# Designing a minibinder against a DUF424 protein

The target is a DUF424 domain-containing protein from Methanosarcinaceae.

Target sequence: MYLKIYKNGGHVLVAACDKEVLGKALKHGNSVVEINEAFYGEELASEEELQKALEEATTANLFGEKTIKCAIKCGLIDPDSVIVIDCVPHAQAFRV

Starting binder: PWLIVSRDTPEEVIELTRRIAKYMGEEKIFAKELAKVRKAIREDPEYDSYYVAHALMKALFLSQ

This is the structural model for those sequences.
């Protein structure tokens, strides 16, 4: 999985996606959702590394089946809250 | 508890991200991006909650 961590004033955003999804252009509405390296990162991470990052996360932005399953295991997201964009699962969540 | 932003309506996402911006102390950045988002919603009936959430959260964390 690809993983990038953003920190702003004590708040942590975790952007992650499946290896197979990076670089794809997904159809959505009148436009295309690009899974780009600038946001989701260029650095591969293990499932364990993603779990540790999500434990620290204030918010998460996730694409891909493996990434989403990991977030569900962590209690970050509810399966019913997952949307599908051009056959790729996606979720955004914020910790209150 | 976790709030799930990606499934809500555009207006629900706006209100959730407003709370996030207040929590982060980034209300000015939020207000600037919100004006652009509201224009996009008016002009494109397919500009849904995904685009709203992506634009607002990206502005809060990636804007310099």
């Amino acid at each position: 999985m690809y993983l990038k961590i953003y920190k702003n004033g004590g708040h942590v955003l975790v952007a992650a996606c499946d290896k197979e999804v990076l670089g794809k252009a997904l159809k959505h509405g009148n436009s295309v959702v690009e899974i780009n390296e600038a946001f989701y990162g260029e650095e591969l991470a293990s499932e364990e590394e993603l779990q540790k990052a999500l434990e620290e996360a204030t918010t998460a932005n996730l694409f891909g089946e493996k990434t989403i399953k990991c977030a569900i295991k962590c209690g970050l997201i509810d399966p019913d809250s997952v949307i599908v964009i051009d056959c790729v699962p996606h979720a955004q969540a914020f910790r209150v | 508890p976790w709030l799930i932003v990606s499934r809500d309506t555009p207006e629900e996402v706006i209100e959730l991200t407003r709370r996030i911006a207040k929590y982060m102390g980034e209300e000015k950045i939020f207000a600037k991006e919100l004006a652009k988002v509201r224009k996009a919603i008016r002009e494109d009936p397919e500009y849904d909650s995904y685009y709203v959430a992506h634009a607002l959260m990206k502005a809060l964390f990636l804007s310099q």

Every structure and binding effect described here is predicted by computation, not measured.

Round 1. Tyr50→Asn, in the binder's third helix, is expected to enhance affinity. The tyrosine lies against target His28, Val33, Phe63, Ile85 and His90, whereas asparagine touches target Ile83 and hydrogen-bonds through its backbone to Gln92. A smaller side chain may let the helix settle more comfortably. This variant becomes the parent, the best design so far, on which further changes are made and judged.

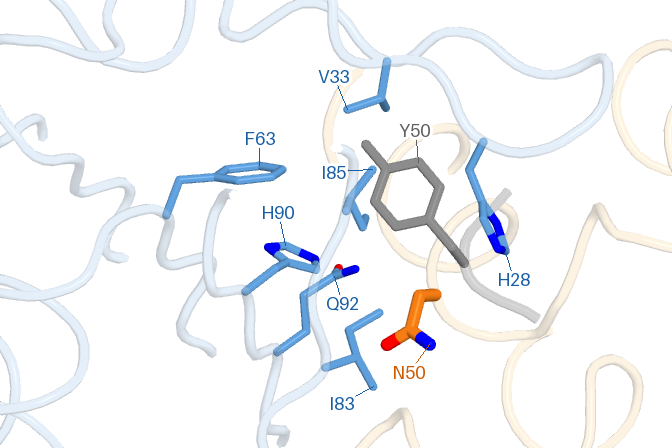
Tyr50→Asn, with the old side chain gray, the new one orange, and target residues including His28, Ile83 and Gln92 blue. Here and below, any dashes link polar atoms that lie close in one sampled model; a bond that most other predictions lack is treated as absent in the text.

Round 2. Trp2→Tyr + Glu46→Phe is predicted to be severely damaging, and the pair is dropped. In the parent, the strand residue Trp2 nestles among target Ala57, Thr58, Leu76, Ala93, Phe94 and Arg95, while the loop residue Glu46 hydrogen-bonds to target His28 and Gly29. The variant cannot be placed reliably, and this round cannot separate the two changes.

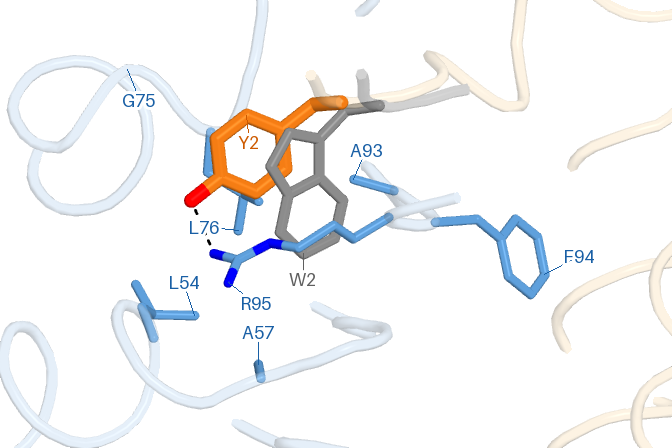
Trp2→Tyr, with target Ala57, Leu76, Phe94 and Arg95.

Round 3. Ile20→Leu, in the first helix, ranks lower than the parent. Isoleucine touches both His11 and Phe94 on the target's strands, but leucine keeps only His11. The two are similarly greasy, so shape probably matters, and isoleucine stays.

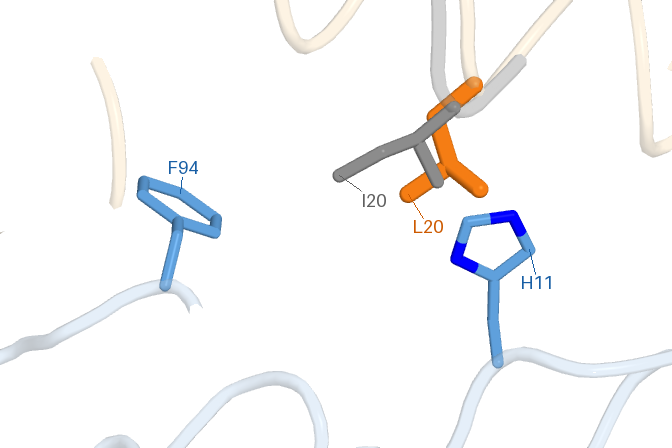
Ile20→Leu beside target His11 and Phe94.

Round 4. Phe61→Arg, in the third helix, gives a much poorer predicted binder and is discarded. The phenylalanine rests on target Tyr6 and Leu13. No dependable binding arrangement emerges with arginine, plausibly because a charge is costly to bury against these largely nonpolar side chains.

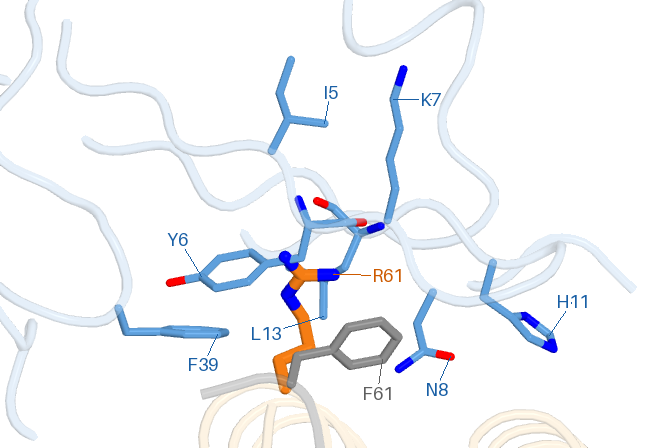
Phe61→Arg laid onto the parent's pose, with target Tyr6, Leu13 and Phe39.

Round 5. Glu46→Gln is predicted to be tolerated, with no gain to carry forward. Both side chains hydrogen-bond to the backbone of target Gly29, and the bond to target His28 now comes from the binder's backbone. This loop position seems not to need a negative charge.

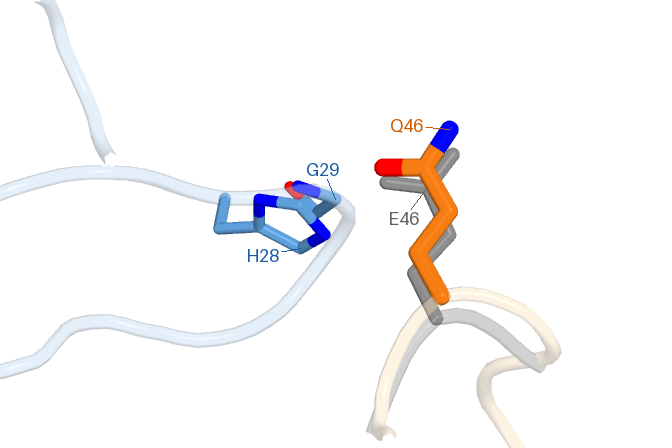
Glu46→Gln beside target His28 and Gly29.

Round 6. Glu46→Asp ranks about level with the parent, which is retained. The shorter side chain only grazes target His28 and Gly29, giving up glutamate's hydrogen bonds. Those bonds may be worth little, as often happens where water can replace them.

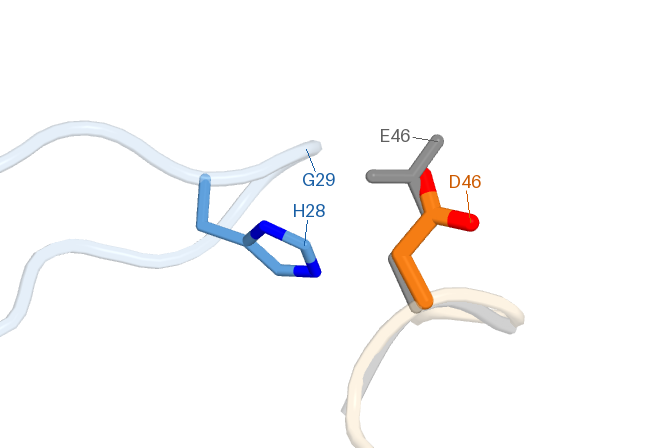
Glu46→Asp, with target His28 and Gly29.

Round 7. Ile20→Asn is expected to reduce affinity and is set aside. Like leucine, asparagine keeps target His11 and loses Phe94. Elsewhere, binder Met24 gains contact with target His11, while binder Met57 leaves target Thr59. Both replacements suggest that reaching Phe94 is an important job of Ile20.

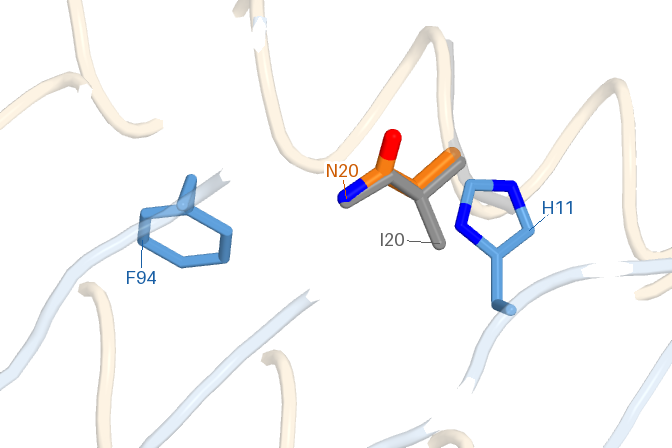
Ile20→Asn, with target His11 and Phe94.

Round 8. With Asp44→Thr, in a binder loop, the design ranks lower, so aspartate remains. Aspartate touches target Asn30 and hydrogen-bonds to the backbone and side chain of Ser31, while threonine hardly reaches either residue. Binder His54 also trades a hydrogen bond to target Asn61 for one to Tyr40, so the cost may arise beyond the loop.

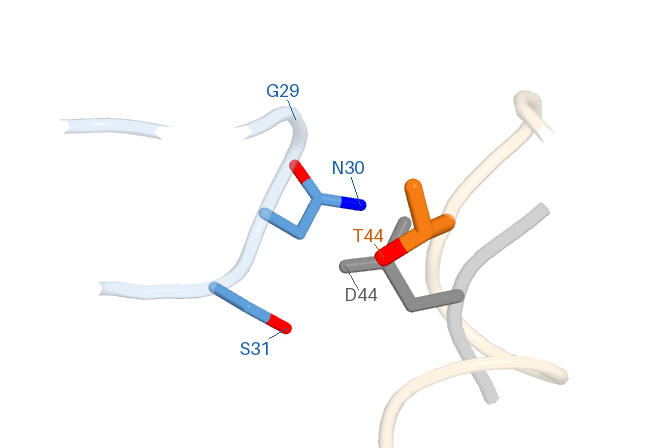
Asp44→Thr beside target Gly29, Asn30 and Ser31.

Round 9. Phe61→Met leaves predicted affinity about the same and is not adopted. Methionine preserves the contacts with target Tyr6 and Leu13 and adds Phe39, although binder Met57 loses target Thr59. A long, flexible hydrophobic side chain can apparently stand in for the ring.

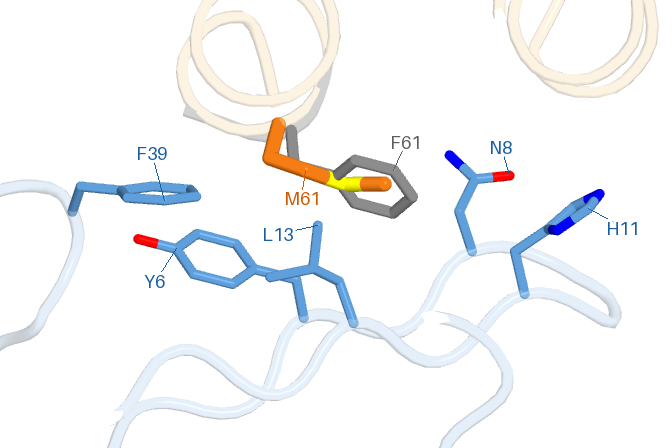
Phe61→Met, with target Tyr6, Leu13 and Phe39.

Round 10. Phe61→Thr is computed to be highly unfavorable, and the parent stands. The modelled complex is too uncertain to read contacts from. Short and partly polar, threonine probably cannot cover target Tyr6 and Leu13 as phenylalanine and methionine do.

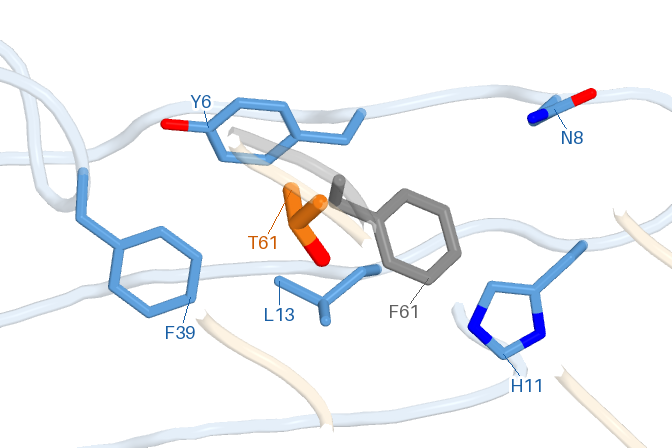
Phe61→Thr, with target Tyr6, His11, Leu13 and Phe39.

Round 11. Tyr51→Asp, in the third helix, makes a better predicted binder and gives the new parent. Tyrosine spreads over target His28, Ser31 and Val33, hydrogen-bonding to His28. Aspartate keeps only the histidine, hydrogen bond included. A compact carboxylate may be the better partner for that residue, though the contacts alone do not explain the gain.

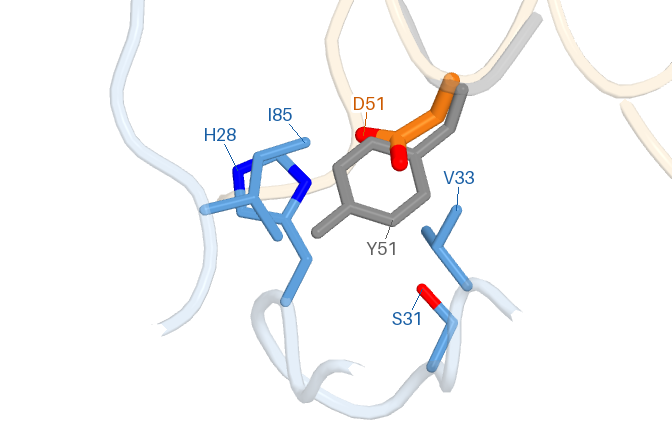
Tyr51→Asp beside target His28, Ser31 and Val33.

Round 12. Trp2→Gln is expected to reduce affinity sharply and is rejected. Without the broad indole ring lying among target Ala57, Leu76, Phe94 and their neighbors, the binder finds no convincing position. This points to Trp2 as a hydrophobic anchor, whose loss could also account for round 2.

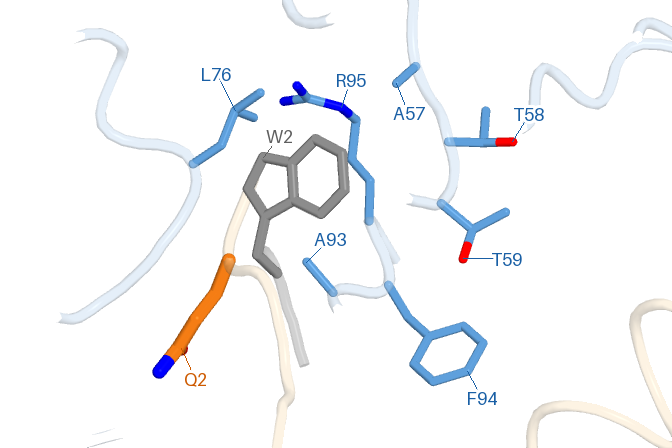
Trp2→Gln, with target Ala57, Thr58, Leu76 and Phe94.

Round 13. Ile4→Gln, in the binder's strand, is computed to be highly favorable. Isoleucine simply leans on target Ile77 and Ser81. Glutamine keeps both contacts, reaches target Asp78, and hydrogen-bonds to Ser81 and the backbones of Leu76 and Asp78. Its amide can both donate and accept hydrogen bonds, which likely suits the exposed backbone of this target loop. The change joins the parent.

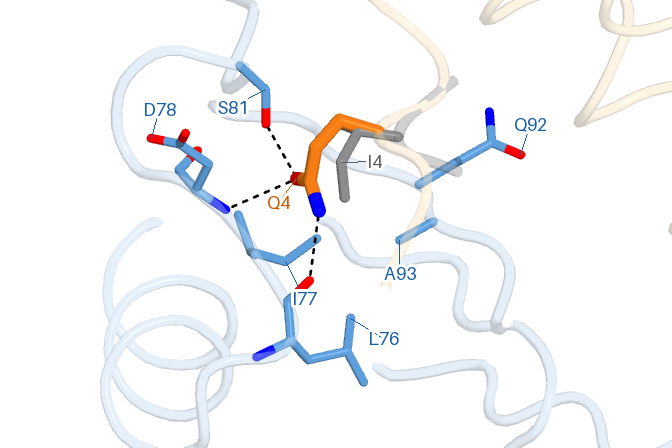
Ile4→Gln beside target Leu76, Ile77, Asp78 and Ser81.

Round 14. Asn50→His ranks lower, so asparagine is kept. Both residues touch target Ile83 and His90 and make a backbone hydrogen bond to Gln92. The losses lie elsewhere: binder Ser6 gives up its hydrogen bond to target Ser81, and binder Arg7 its salt bridge with target Asp78. As with tyrosine, a ring here may shift how the binder sits.

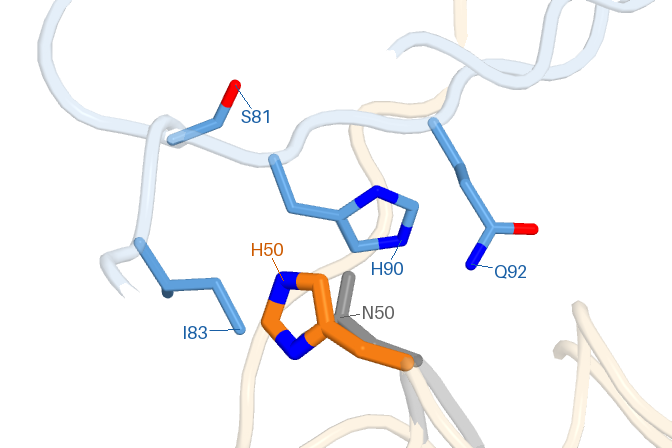
Asn50→His, with target Ser81, Ile83, His90 and Gln92.

Round 15. Asp44→Asn is predicted to be neutral, and the parent is unchanged. Aspartate by now touches target Gly29 and Asn30 and hydrogen-bonds to the Asn30 backbone, while asparagine merely brushes Asn30 and Ser31. Threonine also loses its contacts yet ranks lower, so an aspartate-like shape may matter more than these bonds.

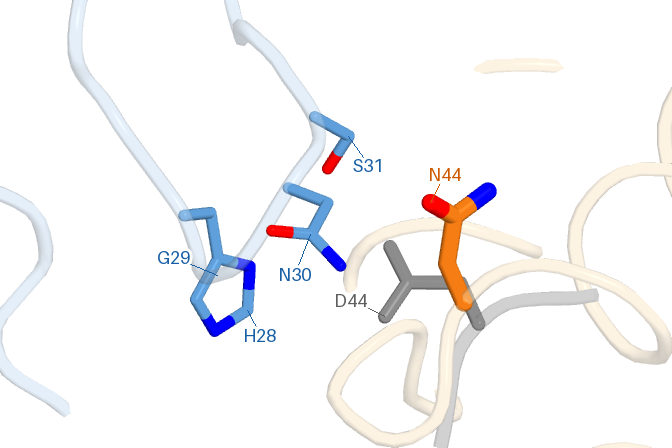
Asp44→Asn, with target Gly29, Asn30 and Ser31.

Round 16. Asp8→Met + Tyr23→Asp is predicted to be advantageous, and both changes enter the parent. In the first helix, Asp23 keeps tyrosine's contact with target His11 and adds a hydrogen bond to it. In the loop after the strand, Met8 skims target Phe94, where aspartate has no consistent partner, while binder Leu3 loses its packing against Phe94. The new bond may help, but neither change is tested alone.

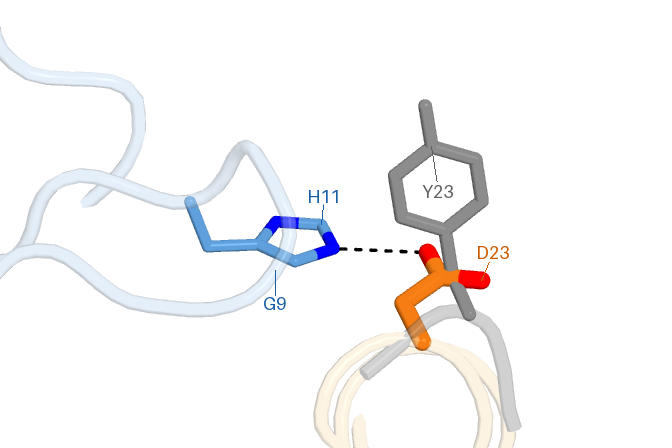
Tyr23→Asp beside target Gly9 and His11.

Round 17. Leu3→Met ranks alongside the parent and is not carried forward. Either residue touches target Val96 and pairs backbone to backbone with target Phe94. That strand pairing uses no side-chain atoms, which probably explains the tolerance.

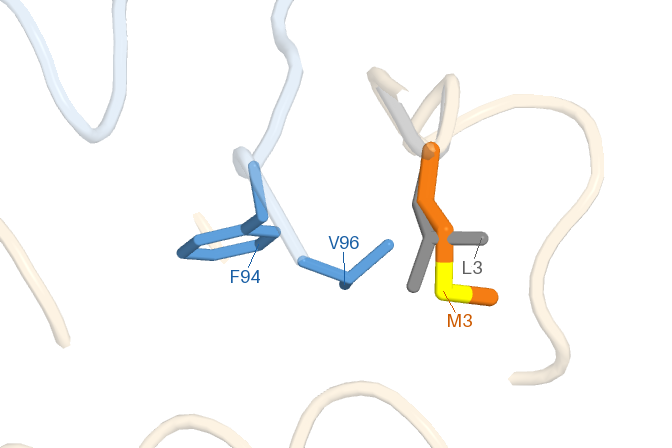
Leu3→Met, with target Phe94 and Val96.

Round 18. Arg7→Trp, in a binder loop, has little effect on predicted affinity, and arginine stays. The salt bridge with target Asp78 gives way to a ring lying across Asp78, Asp80 and Ser81, and binder Ser6 gains packing against target Ser81. Broader contact may offset the lost charge pair.

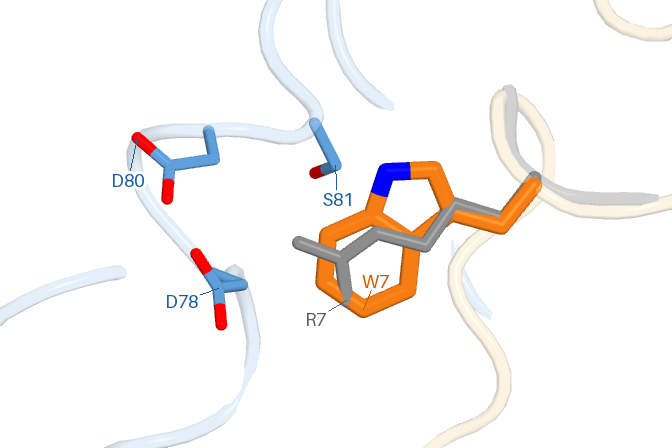
Arg7→Trp beside target Asp78, Asp80 and Ser81.

The best design overall is the parent from round 16. It carries Ile4→Gln + Asp8→Met + Tyr23→Asp + Tyr50→Asn + Tyr51→Asp, ranks far higher than the start, and has a confidently predicted interface.

Final binder: PWLQVSRMTPEEVIELTRRIAKDMGEEKIFAKELAKVRKAIREDPEYDSNDVAHALMKALFLSQ

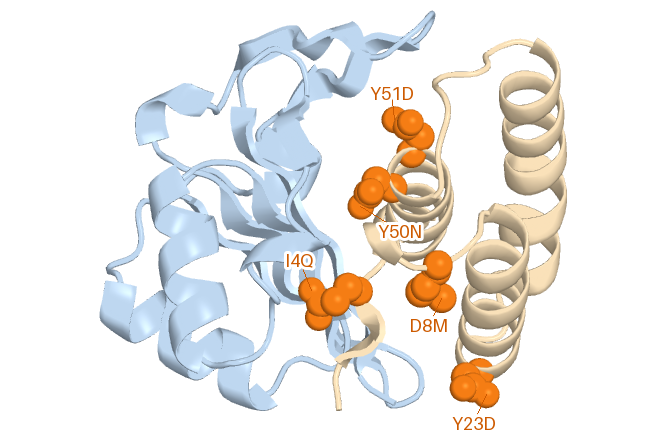
The final complex, with the target pale blue, the binder pale orange, and side chains that differ from the start as orange spheres.

The predictions favor a binder whose N-terminal segment pairs with the backbone of target Gln92, Phe94 and Val96, supported by well-fitted hydrophobic side chains. These are tryptophan at binder position 2, isoleucine at 20 to reach target Phe94, and phenylalanine or methionine at 61 to cover target Tyr6 and Leu13.

Around those anchors, the predictions prefer polar residues: glutamine at binder position 4 to bond with the target loop from Leu76 to Asp78, a compact asparagine at 50, and aspartate at 51 facing target His28. Aspartate at 23, facing target His11, is supported only in combination with methionine at 8. Binder positions 3, 7 and 46 accept the single changes tried, and 44 takes aspartate or asparagine.

The choices predicted to weaken binding, and so best avoided, are polar or charged replacements at binder positions 2 and 61, leucine or asparagine at 20, threonine at 44, and rings at 50.